Interviewer: The target is a DUF1320 domain-containing protein from Desulfuromonadales.

Its sequence: MPYSQLADIQERIPEDILLQLTDDADTGSVDEAKVTAAITRGDSEIDAWCGGRYSVPFATVPPIIAELSADLATYYLYSRRQEIIPESRSDRYKANQALLKAISAGQVQLPGAASAKTGATRIEVTSNDRLFNRGSLKGGF

The starting nanobody, numbered sequentially along its chain: QVQLQESGGGLVQPGGSLRLSCAASGTIIRSNAMGWYRQAPGKERELVASINSYGYILYAESVEGRFTISRDNVKNTLYLQMNSLKPEDTAMYYCRDITRGSWGQGTQVTVSS

Computed backbone of the complex, before any changes:
């Protein structure tokens, strides 16, 4: 389930610009597949950063995550076609990255979001590690 | 059922290199967002690197320029090439199918002189 929708992107990008950013085939219409790809790129990034602390994908999307999704997708749409992205867009992207890193570090909490579950277990097979351990490096080098 | 098996960890000196592998079954890694996470003792798990189904790659700032994530879609295997290793890279490294929420069992990387 995407964290934002085409309508959220349309609130952020004027329609004529959205057409220019997506209409690779010169059809005269916004290419919704390009918008979906940009949302997917941003959502994957959110999941990667948040995934250490939270169960991702989010079953119930926090409002801040929905906003981040739309903002990231907007940035990635601009980056498709423009060699120089406007400074305001780049600054917003940097702020979004800082927020994701703060969520990842636990400095910003996501109320109501489920904590990450882990299936991690300790390593119990040491003979395979010896193959990659190069003879306990202390002794071999 | 998704199964992720990490390998390639070990003990290495500072400045050294390791290549981690994650063999996947019950899932097709090309179709999913995949990632490497790490956890040092007493610390939270953190993202190291991810690659999504479109091939877009993300690195944690602490490893950018030193680590390279990649995948082999024929072998259904995710890789992490770790160069210029530092003591602060010492951690248990976990492969993750981010799309499915599945974790591997982990492989230990220890960087010490």

Designer: Every structure and binding outcome here is a computational prediction rather than a measurement.

Interviewer: If we introduce valine in place of the binder's Ile29, should we expect an improvement?

Designer: No, expect a decline. Ile29, in CDR1, has no steady contact with the target, yet the valine variant cannot be placed confidently. The contacts don't explain why. Isoleucine stays.

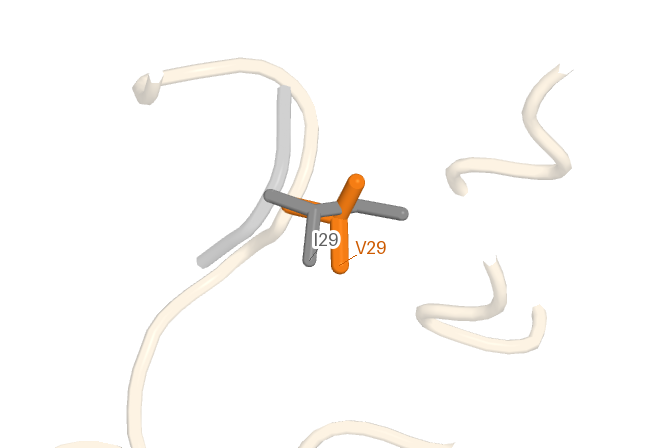
Valine in place of Ile29, laid onto the earlier pose, with the old side chain gray, the new one orange, and no target residue (blue elsewhere) near enough to draw. Dashes in these pictures mark polar contacts in a single prediction; the text follows the consensus of the predictions, so the two can differ.

Interviewer: Would you keep or drop a variant with proline in place of Gly101?

Designer: Either way; predicted binding hardly moves. This CDR3 glycine only grazes the target's Val56. With proline the binder shifts and that touch fades, apparently at little cost. We stay with glycine.

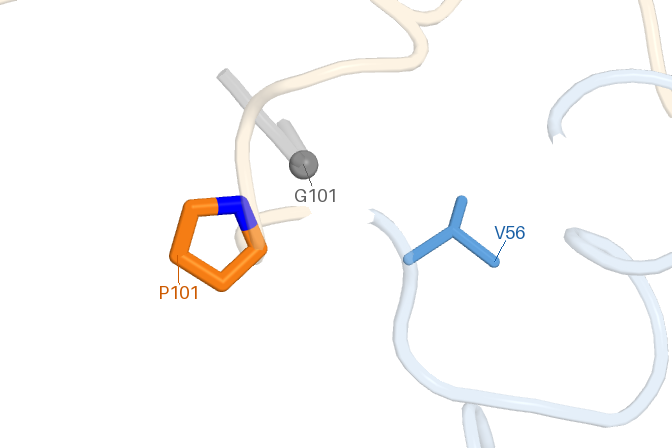
Proline in place of Gly101, with the target's Val56.

Interviewer: Can you tell me whether glutamates in place of both Tyr54 and Tyr56 damage the interface?

Designer: Yes, binding is predicted to suffer badly. In CDR2, Tyr54 rests against the target's Ala37 and Thr40, and Tyr56 against its Arg41. With the glutamates, no reliable binding arrangement emerges. Lost ring packing or added negative charge could be responsible, and neither mutation can be blamed alone. Both are dropped.

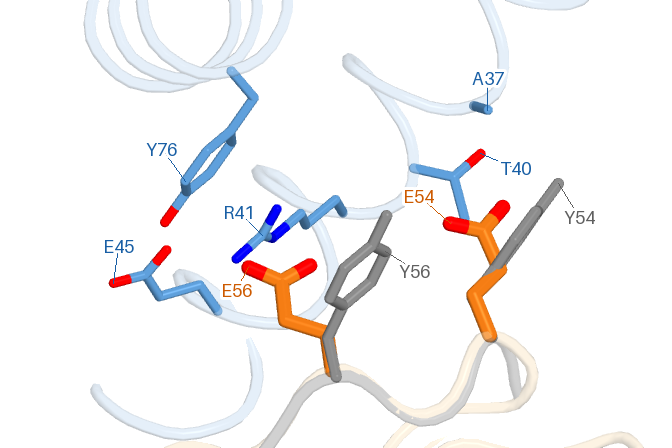
Glutamates in place of Tyr54 and Tyr56, laid onto the earlier pose near the target's Ala37, Thr40, Arg41 and Glu45.

Interviewer: I'm thinking about lysine in place of Tyr54. Worth it?

Designer: Probably, yes. A large gain in binding is predicted, making this the best design so far. The tyrosine's contacts with the target's Ala37 and Thr40 disappear, and lysine finds no lasting partner, so its own contacts don't explain the gain. The binder repositions, and losing the ring may let it settle better.

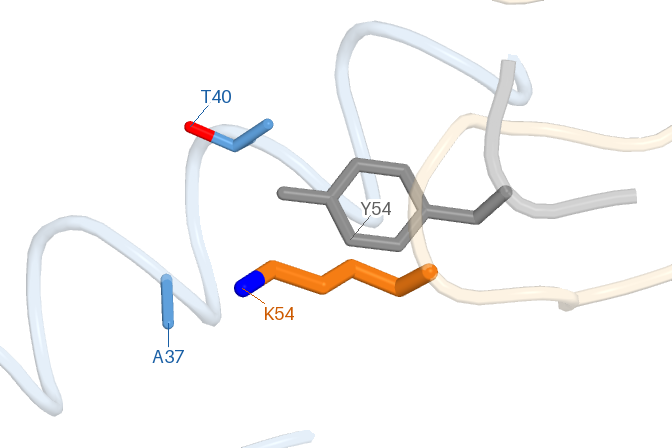
Lysine in place of Tyr54, with the target's Ala37 and Thr40.

Interviewer: If we add serine in place of Arg30 and isoleucine in place of Leu58, should the binder improve?

Designer: Yes, improvement is expected, and both carry forward. Position 30, in CDR1, has no steady target contact with either side chain. In CDR2, Leu58 by now leans only on the target's Glu45, while isoleucine also reaches its Trp49. Branching nearer the backbone may fit that aromatic surface better, though the serine could also contribute.

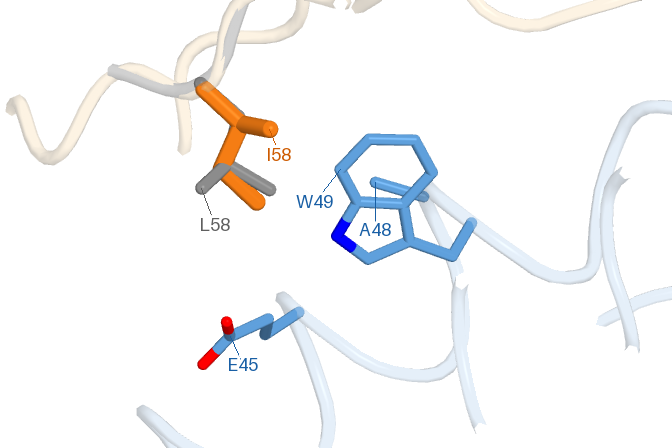
Isoleucine in place of Leu58, with the target's Glu45, Ala48 and Trp49.

Interviewer: Proline in place of Ser50: keep it or drop it?

Designer: Drop it; predicted binding falls sharply. Ser50, in CDR2, just brushes the target's Ala48, and with proline the complex becomes uncertain. Proline restricts the backbone and lacks an amide hydrogen, so it may distort the strand supporting nearby contact residues.

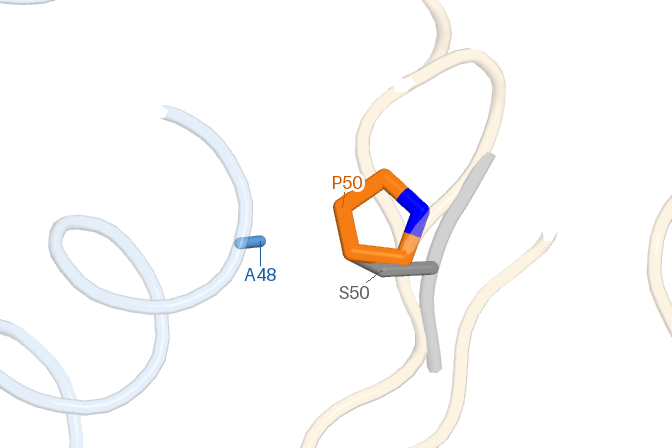
Proline in place of Ser50, laid onto the earlier pose beside the target's Ala48.

Interviewer: Does threonine in place of Ile58, with serine in place of Arg96, damage the interface?

Designer: Yes, a severe loss is predicted, so neither stays. Ile58 sits against the target's Glu45 and Trp49, while Arg96, in CDR3, lies against the target's Gly51 and hydrogen-bonds to its backbone. The variant has no dependable placement. Threonine offers less hydrophobic surface and serine far less reach, so either could be at fault.

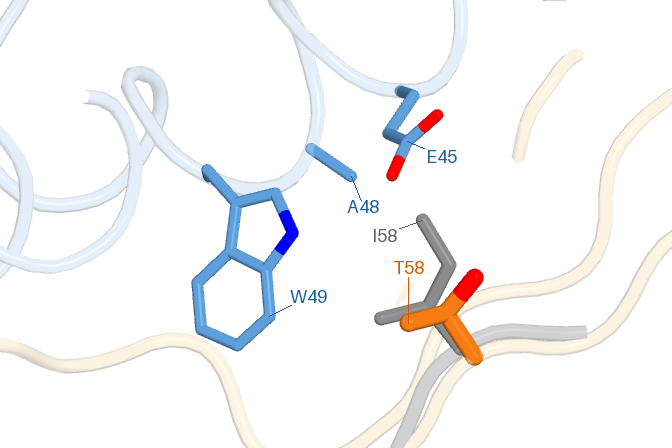
Threonine in place of Ile58, laid onto the earlier pose with the target's Glu45, Ala48 and Trp49.

Interviewer: How about aspartate in place of Asn52, plus lysine in place of Arg96? Worth it?

Designer: Probably, yes. A gain is predicted, and this becomes the best design so far. The binder shifts. In CDR2, Asn52's packing against the target's Ser44 gives way to aspartate's light touches on that serine and Arg41. Lys96 keeps the hydrogen bond to the target's Gly51 backbone without arginine's packing. Negative charge near Arg41 may help, but no salt bridge appears, and the two effects aren't separated.

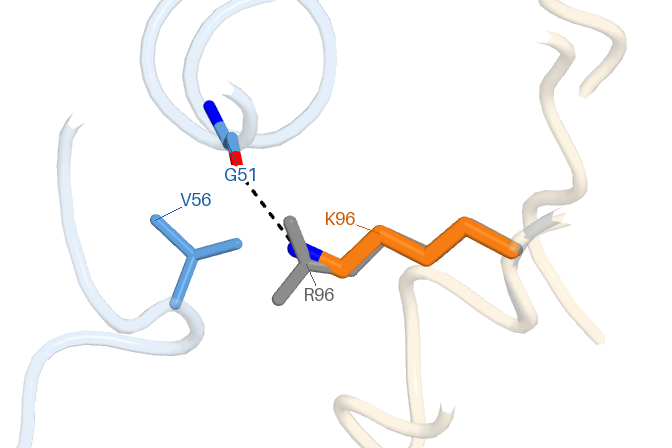
Lysine in place of Arg96, with the old binder laid onto the new pose near the target's Gly51 and Val56.

Interviewer: Should we expect an improvement from histidine in place of Tyr56?

Designer: No, expect no meaningful change. Although the binder moves, histidine lies against the target's Arg41 as tyrosine does, suggesting that a smaller ring can do the same job. Tyrosine stays.

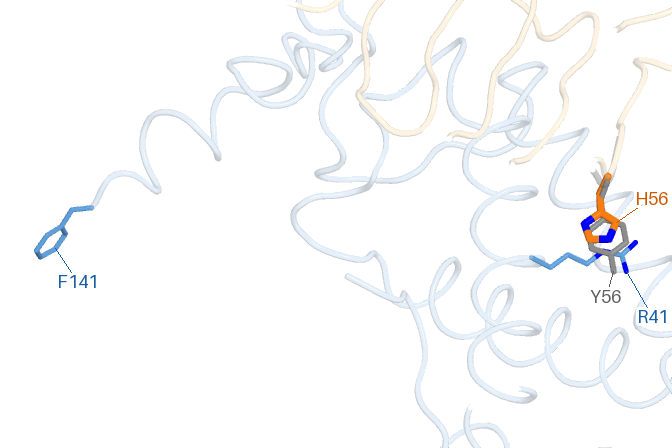
Histidine in place of Tyr56, with the target's Arg41 and Phe141.

Interviewer: Would you keep methionine in place of Asp52?

Designer: Drop it; modelled binding suffers. Aspartate only skims the target's Arg41 and Ser44, whereas methionine presses against its Ser44 and Glu45, and the pose changes. Fuller contact doesn't help here, perhaps because the longer chain displaces the binder or the lost charge matters.

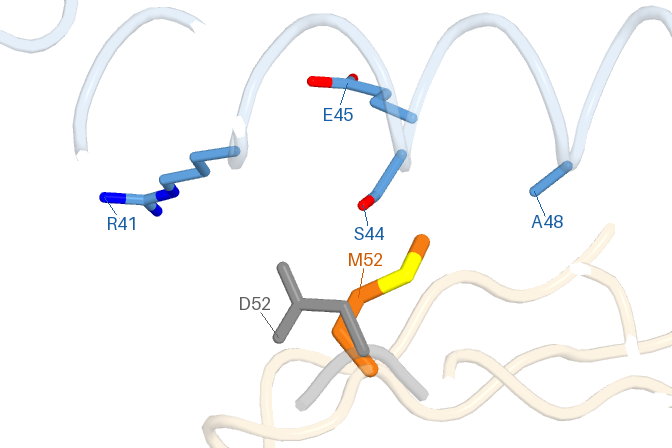
Methionine in place of Asp52, with the target's Arg41, Ser44, Glu45 and Ala48.

Interviewer: Would methionine in place of Ala33, with arginine in place of Lys96, harm the interface?

Designer: Yes, predicted binding is far weaker, so both are dropped. In CDR1, Ala33 grazes the target's Ser44, while methionine packs against that residue and Ala48. Arginine keeps the hydrogen bond to the target's Gly51 and regains packing there. But the binder shifts, and its framework Arg45 loses contact with the target's Thr118. Since earlier designs accommodate Arg96, I suspect methionine's bulk, though it isn't tested alone.

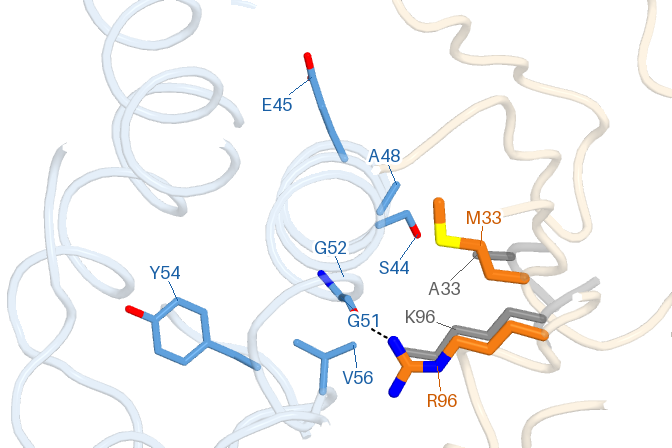
Methionine in place of Ala33 and arginine in place of Lys96, with target residues including Ser44, Ala48 and Gly51.

Interviewer: I'm considering phenylalanine in place of Tyr59. Worth it?

Designer: Not for binding; no real change is expected. The pose moves, but either ring at this CDR2 position makes only glancing contact with the target's Trp49, so the hydroxyl seems unimportant. We retain tyrosine.

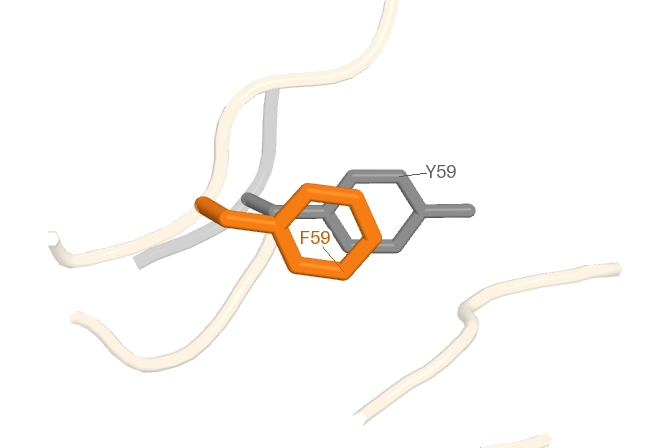
Phenylalanine in place of Tyr59, with no target residue close enough to draw.

Interviewer: If we introduce threonine in place of Asp52 and tryptophan in place of Tyr56, should the binder improve?

Designer: No, expect a decline, and neither carries forward. In a shifted pose, tryptophan still rests on the target's Arg41. Threonine keeps the faint contact with the target's Ser44 but loses the one with Arg41. That fits a preference for aspartate, although the larger ring might also cost something.

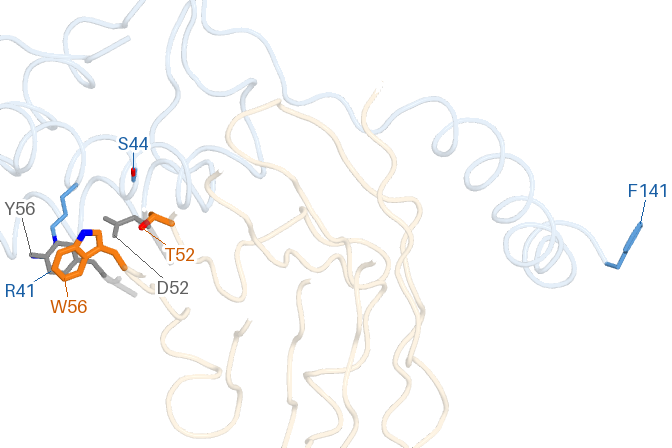
Threonine in place of Asp52 and tryptophan in place of Tyr56, with the target's Arg41, Ser44 and Phe141.

Interviewer: Keep or drop methionine in place of Ile58, together with leucine in place of Gly101?

Designer: Drop them; predicted binding suffers greatly. Beforehand, Ile58 meets the target's Glu45 and Trp49, and Gly101 brushes its Val56. Afterward, there is no trustworthy pose to inspect. Flexible methionine may fit less snugly, or leucine may crowd CDR3; the pair leaves that open.

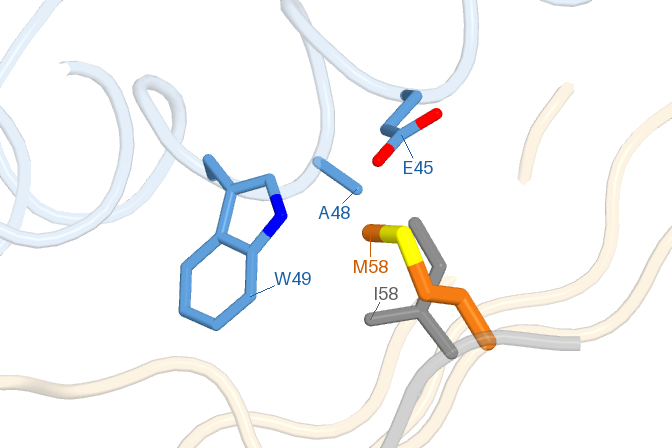
Methionine in place of Ile58, with the target's Glu45, Ala48 and Trp49.

Interviewer: Can you tell me whether tryptophan in place of Asp52 damages the interface?

Designer: Yes, binding is expected to fall steeply, so aspartate stays. Its light contacts with the target's Arg41 and Ser44 give way to a complex that cannot be modelled confidently. As with methionine here, a larger, uncharged side chain seems poorly suited to this polar stretch of target helix.

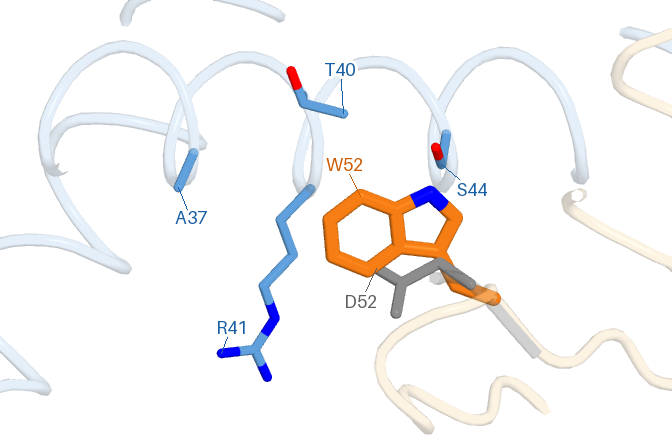
Tryptophan in place of Asp52, with the target's Ala37, Thr40, Arg41 and Ser44.

Interviewer: Which design comes out best overall?

Designer: The one carrying Ser30, Asp52, Lys54, Ile58 and Lys96. It is predicted to bind far better than the start, with a confidently modelled interface.

Its sequence: QVQLQESGGGLVQPGGSLRLSCAASGTIISSNAMGWYRQAPGKERELVASIDSKGYIIYAESVEGRFTISRDNVKNTLYLQMNSLKPEDTAMYYCKDITRGSWGQGTQVTVSS

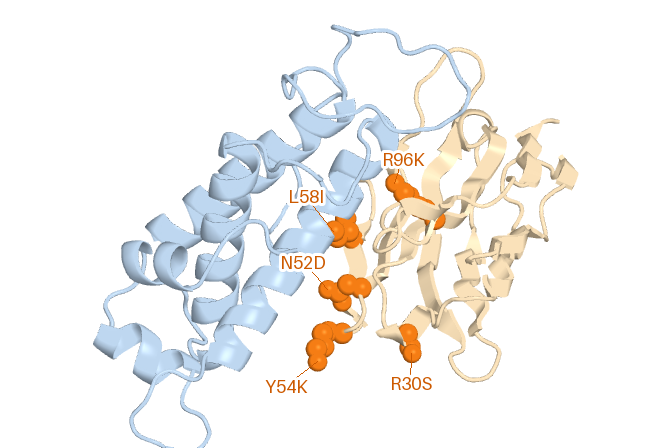
The final complex, with the target pale blue, the binder pale orange and the side chains that differ from the start as orange spheres.

Interviewer: So what does this target want from a binder?

Designer: The predictions favor aromatic and hydrophobic side chains along the target's helical surface from Arg41 to Arg53. The binder's Tyr56 covers Arg41, where histidine also serves. Its Ile58 meets the target's Glu45 and Trp49, and its Ile98 the target's Asp47 and Ala48. Hydrogen-bond donors also feature: the binder's Tyr37 and Lys96 reach the target's backbone at Ala48 and Gly51, respectively.

The framework carries much of the interface. Its Tyr37 also lies on the target's Gly51 and Gly52, and its Leu47 on the target's Ala48 and Trp49. Binder Glu44 and Arg45 rest against target Arg53 and Thr118, and binder Glu61 forms a salt bridge with target Lys101. No variant tests these framework positions.

Elsewhere on the binder, the predictions favor lysine over tyrosine at 54 and a short, probably acidic side chain at 52. They argue against bulk at 52 and possibly 33, proline at 50, valine at 29, paired glutamates at 54 and 56, and shrinking 58 and 96 together.